# Reading side-chain swaps in a nanobody against lumazine synthase

The target is 6,7-dimethyl-8-ribityllumazine synthase from Peronosporaceae, an enzyme of riboflavin biosynthesis.

Target sequence, possibly one domain of the protein: MPGEIKQHALDALSSRKTDGKGLRVAIVHAKWNAEVVNSLVSAAKTELLRAGVAERDVVVADVSGAYELPYAASRLISSQKLDAVICVGTLIKGDTMHFEYICEAVSQGIMRVQLDTGVPVLFGVLTVLNEQQAKDRAGLSDKGHNHGTEWAQTAVEMARLREATLKGGCPMRPHEQLPYHSLTSCPFFTVSTWLHIATLGALGFVAASVAKKLA

The binder is a 122-residue nanobody with three binding loops, CDR1 to CDR3.

Starting sequence: QVQLQESGGGLVQAGGSLRLSCAKSGRTSKIVTMGWFRQAPGKEREFVAAIRWKGGSTNYADSVKGRFTILRDKGMNTAYLQMNSLEPEDTAVYYCAADIVLKGRNGVDLFWGQGTQVTVSS

The two are predicted to dock like this:
């Protein structure tokens, strides 16, 4: 039954989304607001370990402040094989800080690093109005949970999404996915597909059809 | 200066129970998280359980969920791992681990106990 095969594959992918085995994840954190940040980092690390990431594959590094997080993430990704990065910081609105400008710069910088490198970079930066809000979100009060746990869960999920989408473009087995093989040499994209496009004739029609299909 | 003192290991029949304990020494440091890893022969060290010191929330490896319980006594700076319904596959050296903030340092540092053997016979 066709639906049975599809459902089995979806079940396997769902199970892998929470499985951190074999992943290498970095946590880069700011030094400011240390009590809050240390709690978030420890929770994120604990959850990565619970998900199956080996202790030696959890990289922890620190930087002066939240503004340095995007650069550090970029450099860590460039210097070693990482499946995800969690940037951890805490920004508390104050009367002498450029809170909004730093929040925007860090958020946009982290997004840019993620999209430019293809490695998930989690925005683990609390942006709060006061210290109590930060403590509540870092598991330092009776009424809150620790967001570091959720960030680690998302890091594993996004790392698995990345892994799946590197493989899912072609039904070849992973060990057969060589750099020489492209989508056009994959069984899914056969000579017959290109021949049908060519026989329909219009160059602009072919370009529009391919762009639409790949979008 | 920081030391993790472990106790409570031993030999037990399948289905039995053991309780491990781990106490932190050192006056100028604070526990953030405490827990256990284990290492069976020929395998990598794997996570077992952890407890966050201030909030008390817990995490467990899937293989021990429902059978193991981690507790803390903040006054004694001690964590306990209650291990019930033990199986031969639980046989390993169990290592206490803690994320600790040392006085004057930023961030957490990971500290390890010396390990305690747990052997579950069939």
């Amino acid at each position: 039954m066709p639906g049975e095969i599809k459902q089995h594959a979806l079940d396997a992918l769902s199970s892998r989304k929470t499985d951190g085995k074999g992943l290498r994840v970095a946590i880069v954190h700011a030094k400011w607001n240390a009590e809050v940040v240390n709690s978030l980092v420890s929770a994120a690390k604990t959850e990565l370990l619970r998900a199956g990431v080996a202790e030696r594959d959890v990289v922890v590094a620190d930087v002066s402040g939240a503004y340095e997080l995007p650069y550090a993430a970029s450099r860590l990704i460039s210097s070693q094989k990482l499946d995800a990065v969690i940037c951890v910081g805490t920004l508390i609105k104050g009367d002498t800080m450029h809170f909004e400008y730093i929040c925007e710069a860090v958020s946009q910088g982290i997004m840019r690093v993620q999209l430019d490198t293809g490695v998930p970079v989690l925005f683990g930066v609390l942006t709060v109005l006061n210290e109590q809000q930060a403590k509540d979100r870092a598991g330092l009060s009776d009424k809150g949970h620790n967001h570091g746990t959720e960030w680690a869960q998302t890091a594993v999920e996004m790392a698995r999404l990345r892994e799946a989408t590197l493989k899912g473009g072609c039904p070849m087995r992973p060990h057969e996915q060589l750099p020489y093989h492209s989508l056009t040499s994959c069984p899914f994209f056969t000579v017959s597909t290109w021949l049908h496009i060519a026989t329909l004739g219009a160059l602009g029609f072919v370009a529009a059809s391919v762009a639409k299909k790949l979008a | 200066q920081v030391q993790l003192q472990e106790s409570g290991g031993g030999l037990v029949q399948a289905g039995g129970s053991l309780r491990l304990s781990c106490a932190k020494s050192g006056r100028t440091s604070k526990i953030v998280t405490m827990g256990w890893f284990r290492q069976a022969p020929g395998k990598e060290r794997e996570f077992v359980a952890a407890i966050r010191w201030k909030g008390g929330s817990t995490n467990y490896a899937d293989s021990v969920k429902g059978r193991f319980t981690i507790l803390r006594d903040k006054g004694m700076n001690t964590a306990y791992l209650q291990m019930n319904s033990l199986e031969p596959e639980d046989t390993a050296v169990y290592y206490c681990a803690a994320d600790i903030v040392l006085k004057g340092r930023n961030g957490v540092d990971l500290f390890w106990g010396q390990g305690t053997q747990v052997t579950v016979s069939s």

The site centers on a helical stretch of the target from Glu35 to Arg50, bordered by strand residues His29 and Asp62 and by loops carrying Lys31, Glu55, Gly139, Leu140 and Asn146. Numbering is sequential along each chain, without an antibody scheme.

Every complex here is a computed model, and every binding outcome is a prediction rather than a measurement. Each mutant is made from and compared with the parent sequence, the best design up to that point.

## 1. Asn59His + Leu110Ile

What follows from putting a ring at CDR2 position 59 and moving a side-chain branch at CDR3 position 110?

Prediction: The mutant ranks worse, and the parent sequence stays. Asn59 hydrogen-bonds to the target's Glu47 and lies against its Thr46 and Arg50, whereas histidine keeps only Thr46. Leu110 rests on target Glu55, but isoleucine merely grazes that residue and Lys45. Both positions lose contact, so either could be responsible.

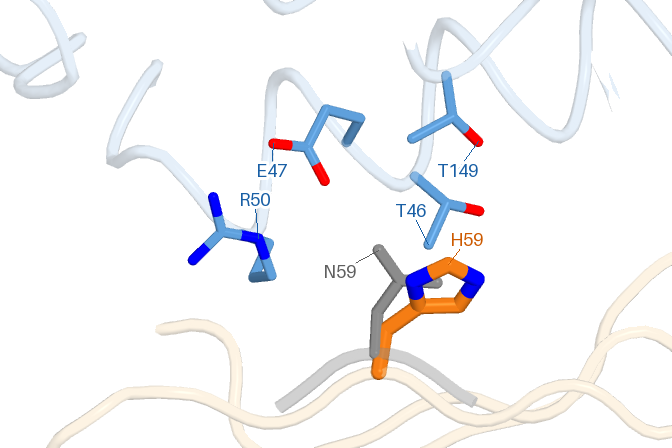
Asn59His near target Thr46, Glu47 and Arg50, with the old side chain gray, the new one orange and target residues blue. These views use one predicted model apiece and draw its polar contacts as dashes; the text counts only contacts that most of the models share.

## 2. Thr33Leu

How does the binder respond to a larger, nonpolar side chain in CDR1?

Prediction: The swap is predicted to destabilize the complex greatly and is dropped. Thr33 hydrogen-bonds to the target's Ser42, which a leucine side chain cannot do. The mutant has no reliable modeled pose, so the lost hydroxyl and the added bulk are only plausible causes.

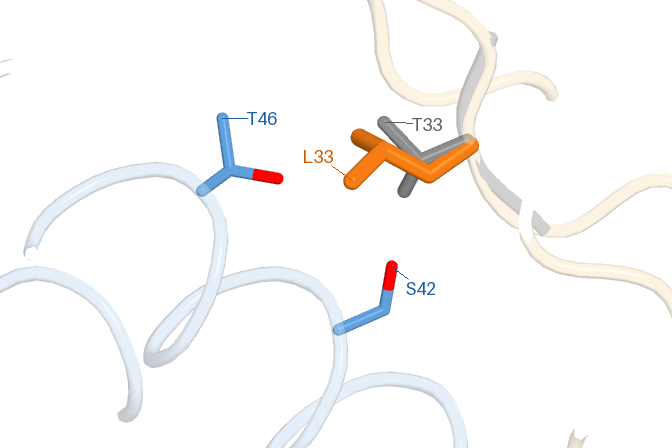
Thr33Leu overlaid on the parent's pose, beside target Ser42 and Thr46.

## 3. Asp99His

What happens when histidine replaces the aspartate at the start of CDR3?

Prediction: This mutant is predicted to bind far worse and is set aside. Asp99 sits against the target's Ser42, hydrogen-bonds to it and forms a salt bridge with target Lys45. Histidine removes the charge pairing and, in this parent sequence, seems to find no substitute, although the pose is too uncertain to tell.

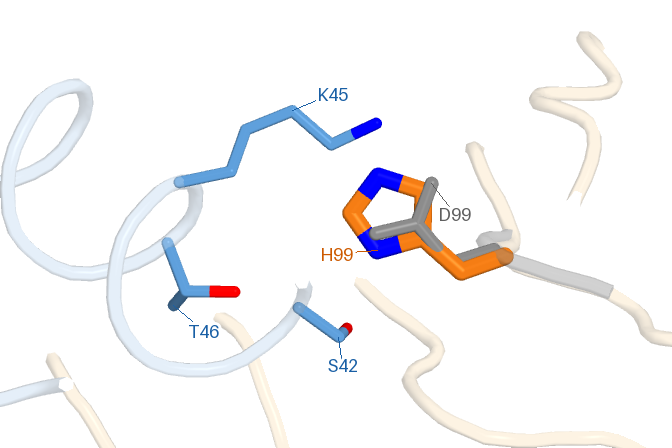
Asp99His superimposed on the parent's pose, with target Ser42, Lys45 and Thr46.

## 4. Ala50Thr + Asp99Asn

What is the effect of enlarging CDR2 position 50 while turning Asp99 into its amide?

Prediction: The result is a large predicted loss, so neither swap is kept. Ala50 only brushes the target's Thr46, and threonine would need more room there. Asparagine preserves the shape of Asp99 but cannot form its salt bridge to target Lys45. With no dependable pose, the two effects cannot be separated.

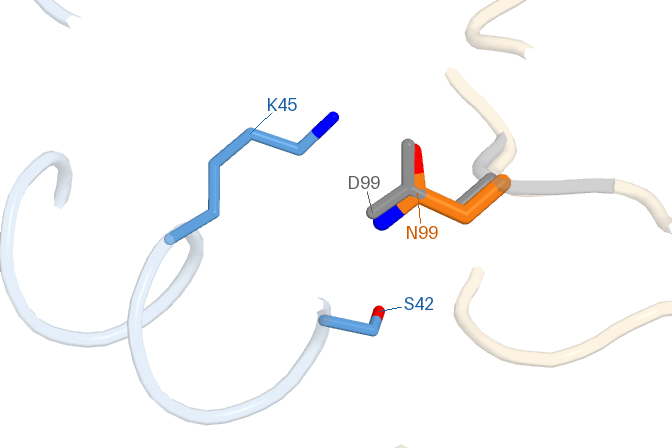
Asp99Asn placed on the parent's pose, next to target Ser42 and Lys45.

## 5. Val101Arg + Gly107Glu

How do two long, charged side chains fare in CDR3?

Prediction: The pair is predicted to weaken binding sharply, leaving the parent sequence in place. Val101 leans on the target's Asn38, and the backbone of Gly107 hydrogen-bonds to the same residue. Larger side chains might crowd this spot or reshape the loop, but the mutant yields no trustworthy pose to check.

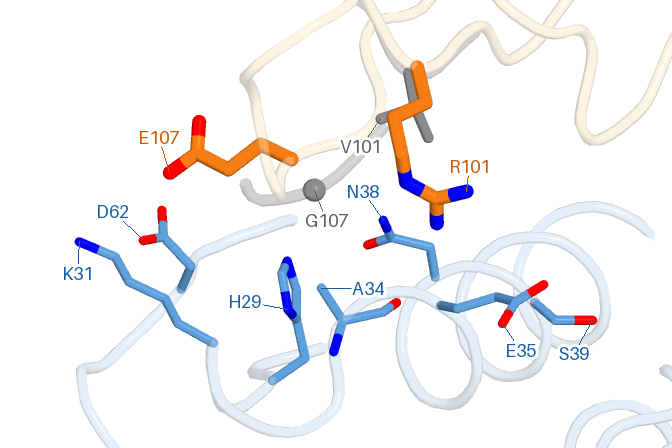
Val101Arg + Gly107Glu overlaid on the parent's pose, near target His29, Lys31, Glu35, Asn38 and Asp62.

## 6. Asp99Ser

What does a small hydroxyl side chain do at position 99?

Prediction: The mutant ranks far worse and is discarded. Serine can hydrogen-bond, but it is short and neutral, so it probably cannot engage both target Ser42 and Lys45 as aspartate does. The modeling does not settle on a pose.

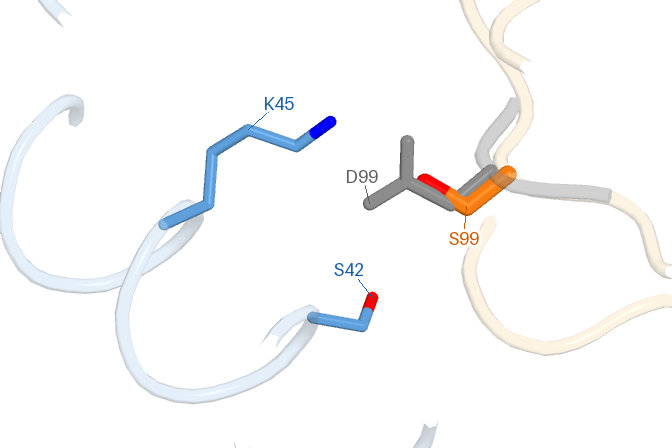
Asp99Ser laid over the parent's pose, facing target Ser42 and Lys45.

## 7. Gly107Ser

What comes of giving CDR3 position 107 a small polar side chain?

Prediction: Predicted binding is essentially unchanged, and the parent sequence remains. The glycine's backbone hydrogen bond to target Asn38 gives way to a bond from serine to target His29. Elsewhere, salt bridges from binder Glu44 to target Arg56 and from binder Asp62 to target Arg50 disappear, as does the binder's Asn59 contact with that Arg50. These links appear to be dispensable or offset by the new bond.

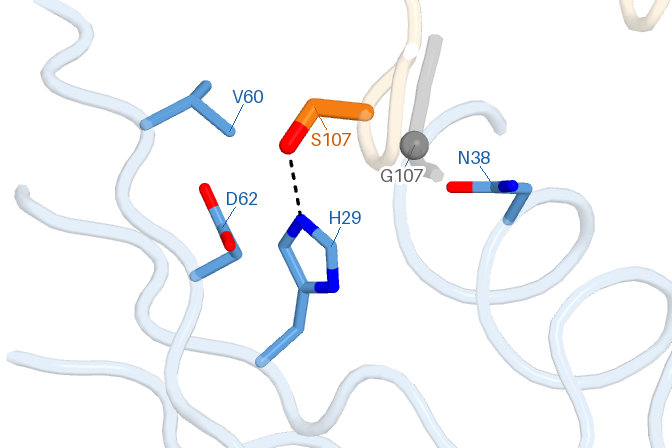
Gly107Ser among target His29, Asn38, Val60 and Asp62.

## 8. Arg52Phe

What happens when an aromatic ring replaces a charged side chain in CDR2?

Prediction: The swap is predicted to stabilize the complex greatly, and this mutant becomes the parent sequence. Arg52 only skims the target's Ala43, Gly139, Asn146 and Thr149, while phenylalanine settles against target Ala43 and Thr46. An uncharged side chain that fits closely probably suits this patch better than a charge with no partner.

Binder Gly55 also gains a backbone-to-backbone hydrogen bond with target Gly139, and binder Asn106 bonds to target Asp62. In exchange, the binder's Glu44, Asn59 and Gly107 lose their links to target Arg56, Thr46 and Asn38, respectively.

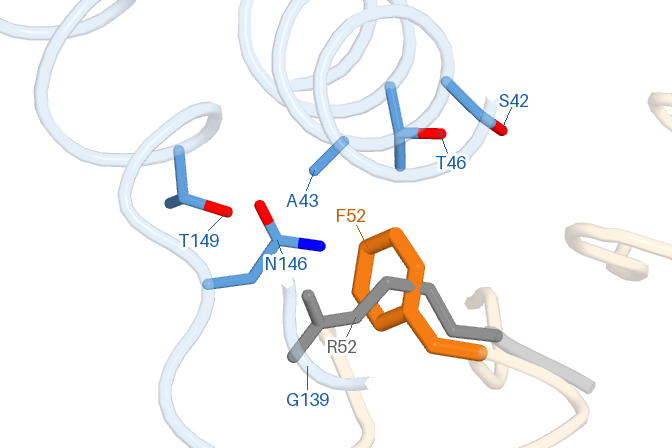
Arg52Phe surrounded by target Ala43, Thr46, Gly139, Asn146 and Thr149.

## 9. Val32Ile + Gly104Arg

How does the complex respond to an extra carbon in CDR1 and an arginine in CDR3?

Prediction: The mutant is predicted to bind much worse and is not kept. Ile32 retains valine's contact with target Ser42 and adds target Asn38, while position 104 has no lasting target contact before or after. These local contacts do not explain the result. The hydrogen bonds from binder Gly55 to target Gly139 and binder Asn106 to target Asp62 vanish, which may reflect shifted loops.

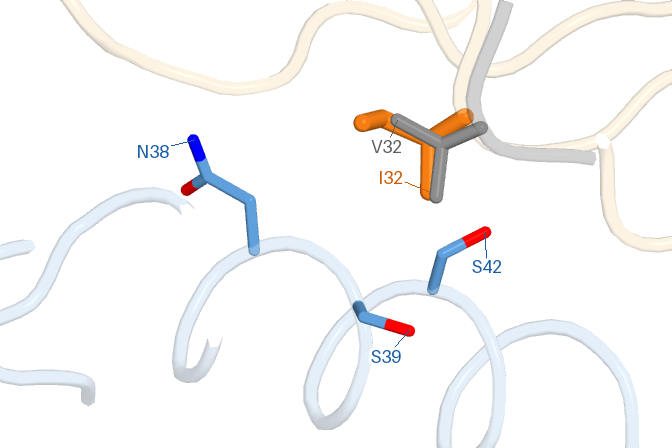
Val32Ile beside target Asn38, Ser39 and Ser42.

## 10. Phe52Tyr + Asp99Glu

What do two conservative swaps do, one adding a hydroxyl and the other a methylene?

Prediction: Together they bring a large predicted loss, and the parent sequence stands. Tyrosine extends the ring that lies against target Ala43 and Thr46. Glutamate keeps the charge that pairs with target Lys45 but carries it farther out. Either could spoil a close fit, and no credible pose emerges to show which.

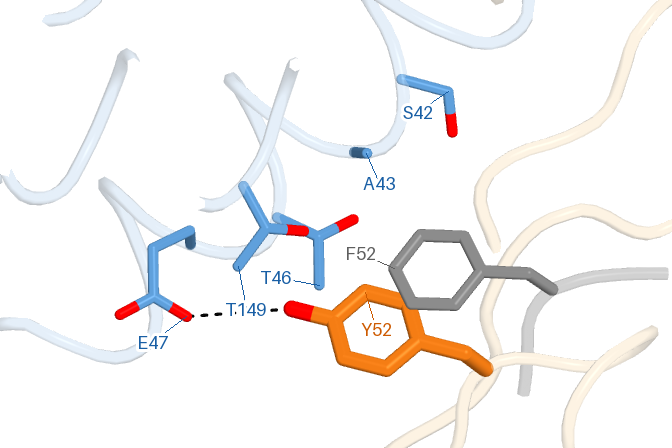
Phe52Tyr with target Ser42, Ala43, Thr46, Glu47 and Thr149.

## 11. Thr33Asn + Phe52Leu

What follows from an amide at position 33 and an aliphatic side chain at position 52?

Prediction: These swaps are predicted to weaken binding greatly, and both are dropped. Position 33 trades its hydrogen bond to target Ser42 for one to target Thr46. Leu52 keeps the contact with target Ala43 but exchanges Thr46 for Asn146.

The binder's Val32, Asn106 and Leu110 lose hold of target Ser42, Asp62 and Glu55, respectively, although its Glu44 and Asn59 regain target Arg56 and Thr46. The looser grip on Ser42 may matter, but neither swap is tested alone.

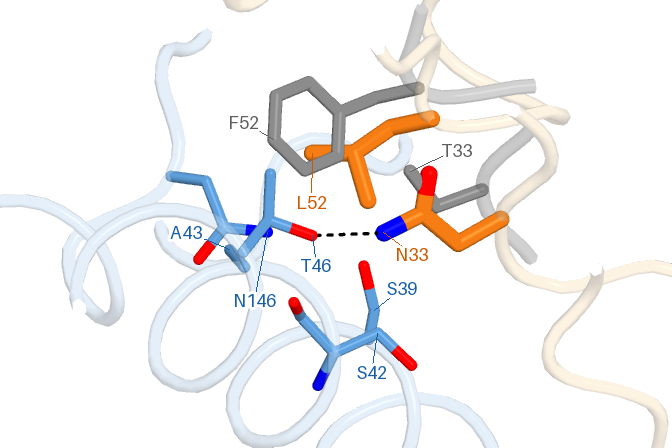
Thr33Asn + Phe52Leu near target Ser42, Ala43, Thr46 and Asn146.

## 12. Asn106Ser

What is the effect of shortening this polar CDR3 residue?

Prediction: The mutant ranks about level with the parent sequence, which is retained. Both side chains lie against target Lys31. Serine gives up the hydrogen bond to target Asp62 but makes one through its backbone to target Asn38, apparently an even trade.

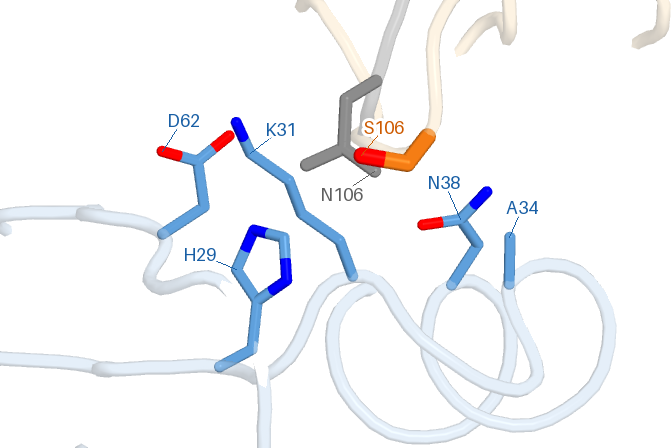
Asn106Ser with target His29, Lys31, Asn38 and Asp62.

## 13. Asp99His + Ile100Leu

How does His99 fare alongside a swap at its CDR3 neighbor, now that position 52 is phenylalanine?

Prediction: The mutant is predicted to bind better and becomes the parent sequence. The salt bridge to target Lys45 is gone, but histidine hydrogen-bonds to target Ser42, including its backbone, and to Thr46, while nestling against all three. Position 100 makes no persistent target contact with either side chain.

Binder Val32 gains target Ser39, and binder Val108 gains target Ser42 and a backbone hydrogen bond to target Lys45. The binder's Phe47, Asn59 and Trp112 lose links to target Thr46, Glu47 and Glu55, respectively.

Asp99His alone is a large predicted loss in mutant 3, so context matters. Phe52, Leu100 or both may let the ring seat against the helix.

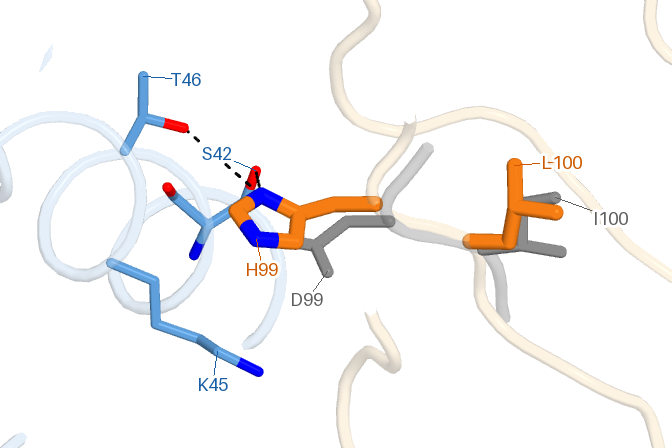
Asp99His + Ile100Leu by target Ser42, Lys45 and Thr46.

## 14. Phe52Gln + Ser57Gly

What happens with an amide at position 52 and no side chain at CDR2 position 57?

Prediction: The pair gives a predicted gain and is carried into the parent sequence. Phe52, by now resting only on target Ala43, becomes a glutamine that touches and hydrogen-bonds to target Asn146. Two amides can pair well because each both donates and accepts hydrogen bonds. Position 57 has no stable target contact either way, but glycine may let the loop adjust, so the credit cannot be assigned.

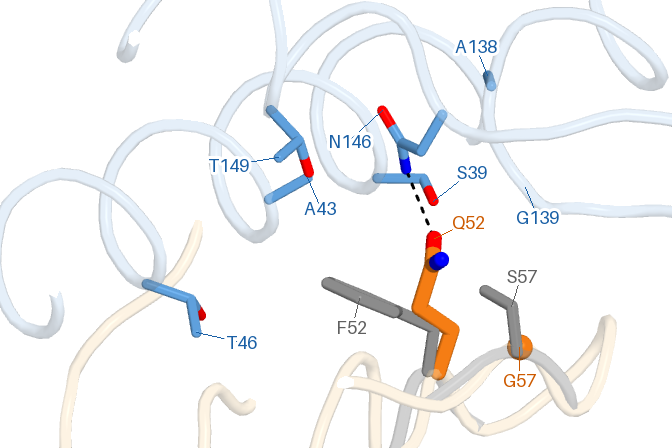
Phe52Gln + Ser57Gly near target Ala43, Thr46, Gly139 and Asn146.

## 15. His99Ser + Asn106Asp

What results from shrinking position 99 and making position 106 acidic?

Prediction: The swaps are predicted to destabilize the complex severely, and the parent sequence is kept. Serine is probably too small to span target Ser42, Lys45 and Thr46 as histidine does. Asp106 would put a negative charge where asparagine bonds to the target's Asp62, inviting repulsion. Both explanations are tentative because the pose is unresolved.

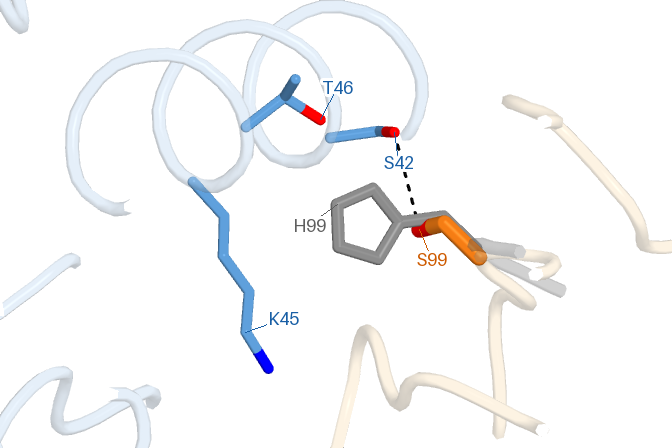
His99Ser with target Ser42, Lys45 and Thr46.

## The resulting design

The best design overall is mutant 14, which differs from the start by Arg52Gln + Ser57Gly + Asp99His + Ile100Leu. It ranks far better than the starting sequence, and its interface is modeled with confidence.

Final sequence: QVQLQESGGGLVQAGGSLRLSCAKSGRTSKIVTMGWFRQAPGKEREFVAAIQWKGGGTNYADSVKGRFTILRDKGMNTAYLQMNSLEPEDTAVYYCAAHLVLKGRNGVDLFWGQGTQVTVSS

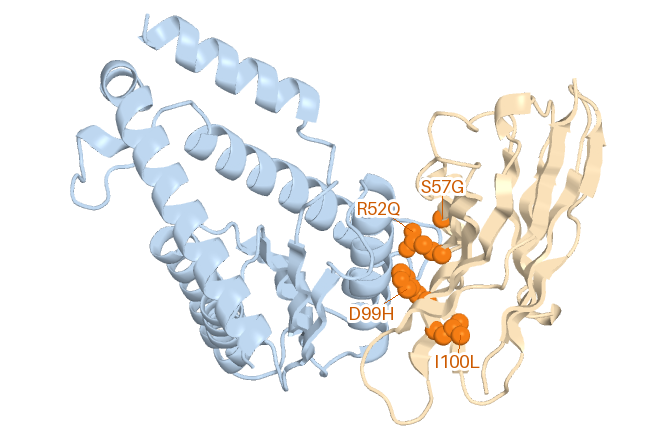
The whole final complex, with the target pale blue, the binder pale orange and side chains that differ from the start shown as orange spheres.

## What this target wants

The predictions favor a close grip on the target helix around Ser42, Lys45 and Thr46. Binder Thr33 supplies a small hydrogen-bonding side chain, and His99 a polar ring that spans these residues. Histidine is favored only in a design that also has Leu100 and has lost Arg52; in the starting sequence, aspartate is preferred. Binder Val32, Val101 and Val108 add compact nonpolar contacts along the same helix.

At binder position 52, the predictions favor an uncharged side chain that engages the surface: phenylalanine against target Ala43 and Thr46 or, better still when paired with Gly57, glutamine bonding to target Asn146. Nearby, binder Lys54 pairs with target Glu35, and the Gly55 backbone bonds to target Gly139. Framework Phe37, Phe47 and Trp112 meet target Leu49, Arg50 and Glu55, respectively, though no swap tests these framework residues. Binder positions 106 and 107 each tolerate serine.

The predictions argue against leucine at binder position 33, serine at 99 and a return to arginine at 52. Long, charged side chains at 101, 104 and 107, and aspartate at 106, also call for caution, although each is seen only as one of a pair of swaps.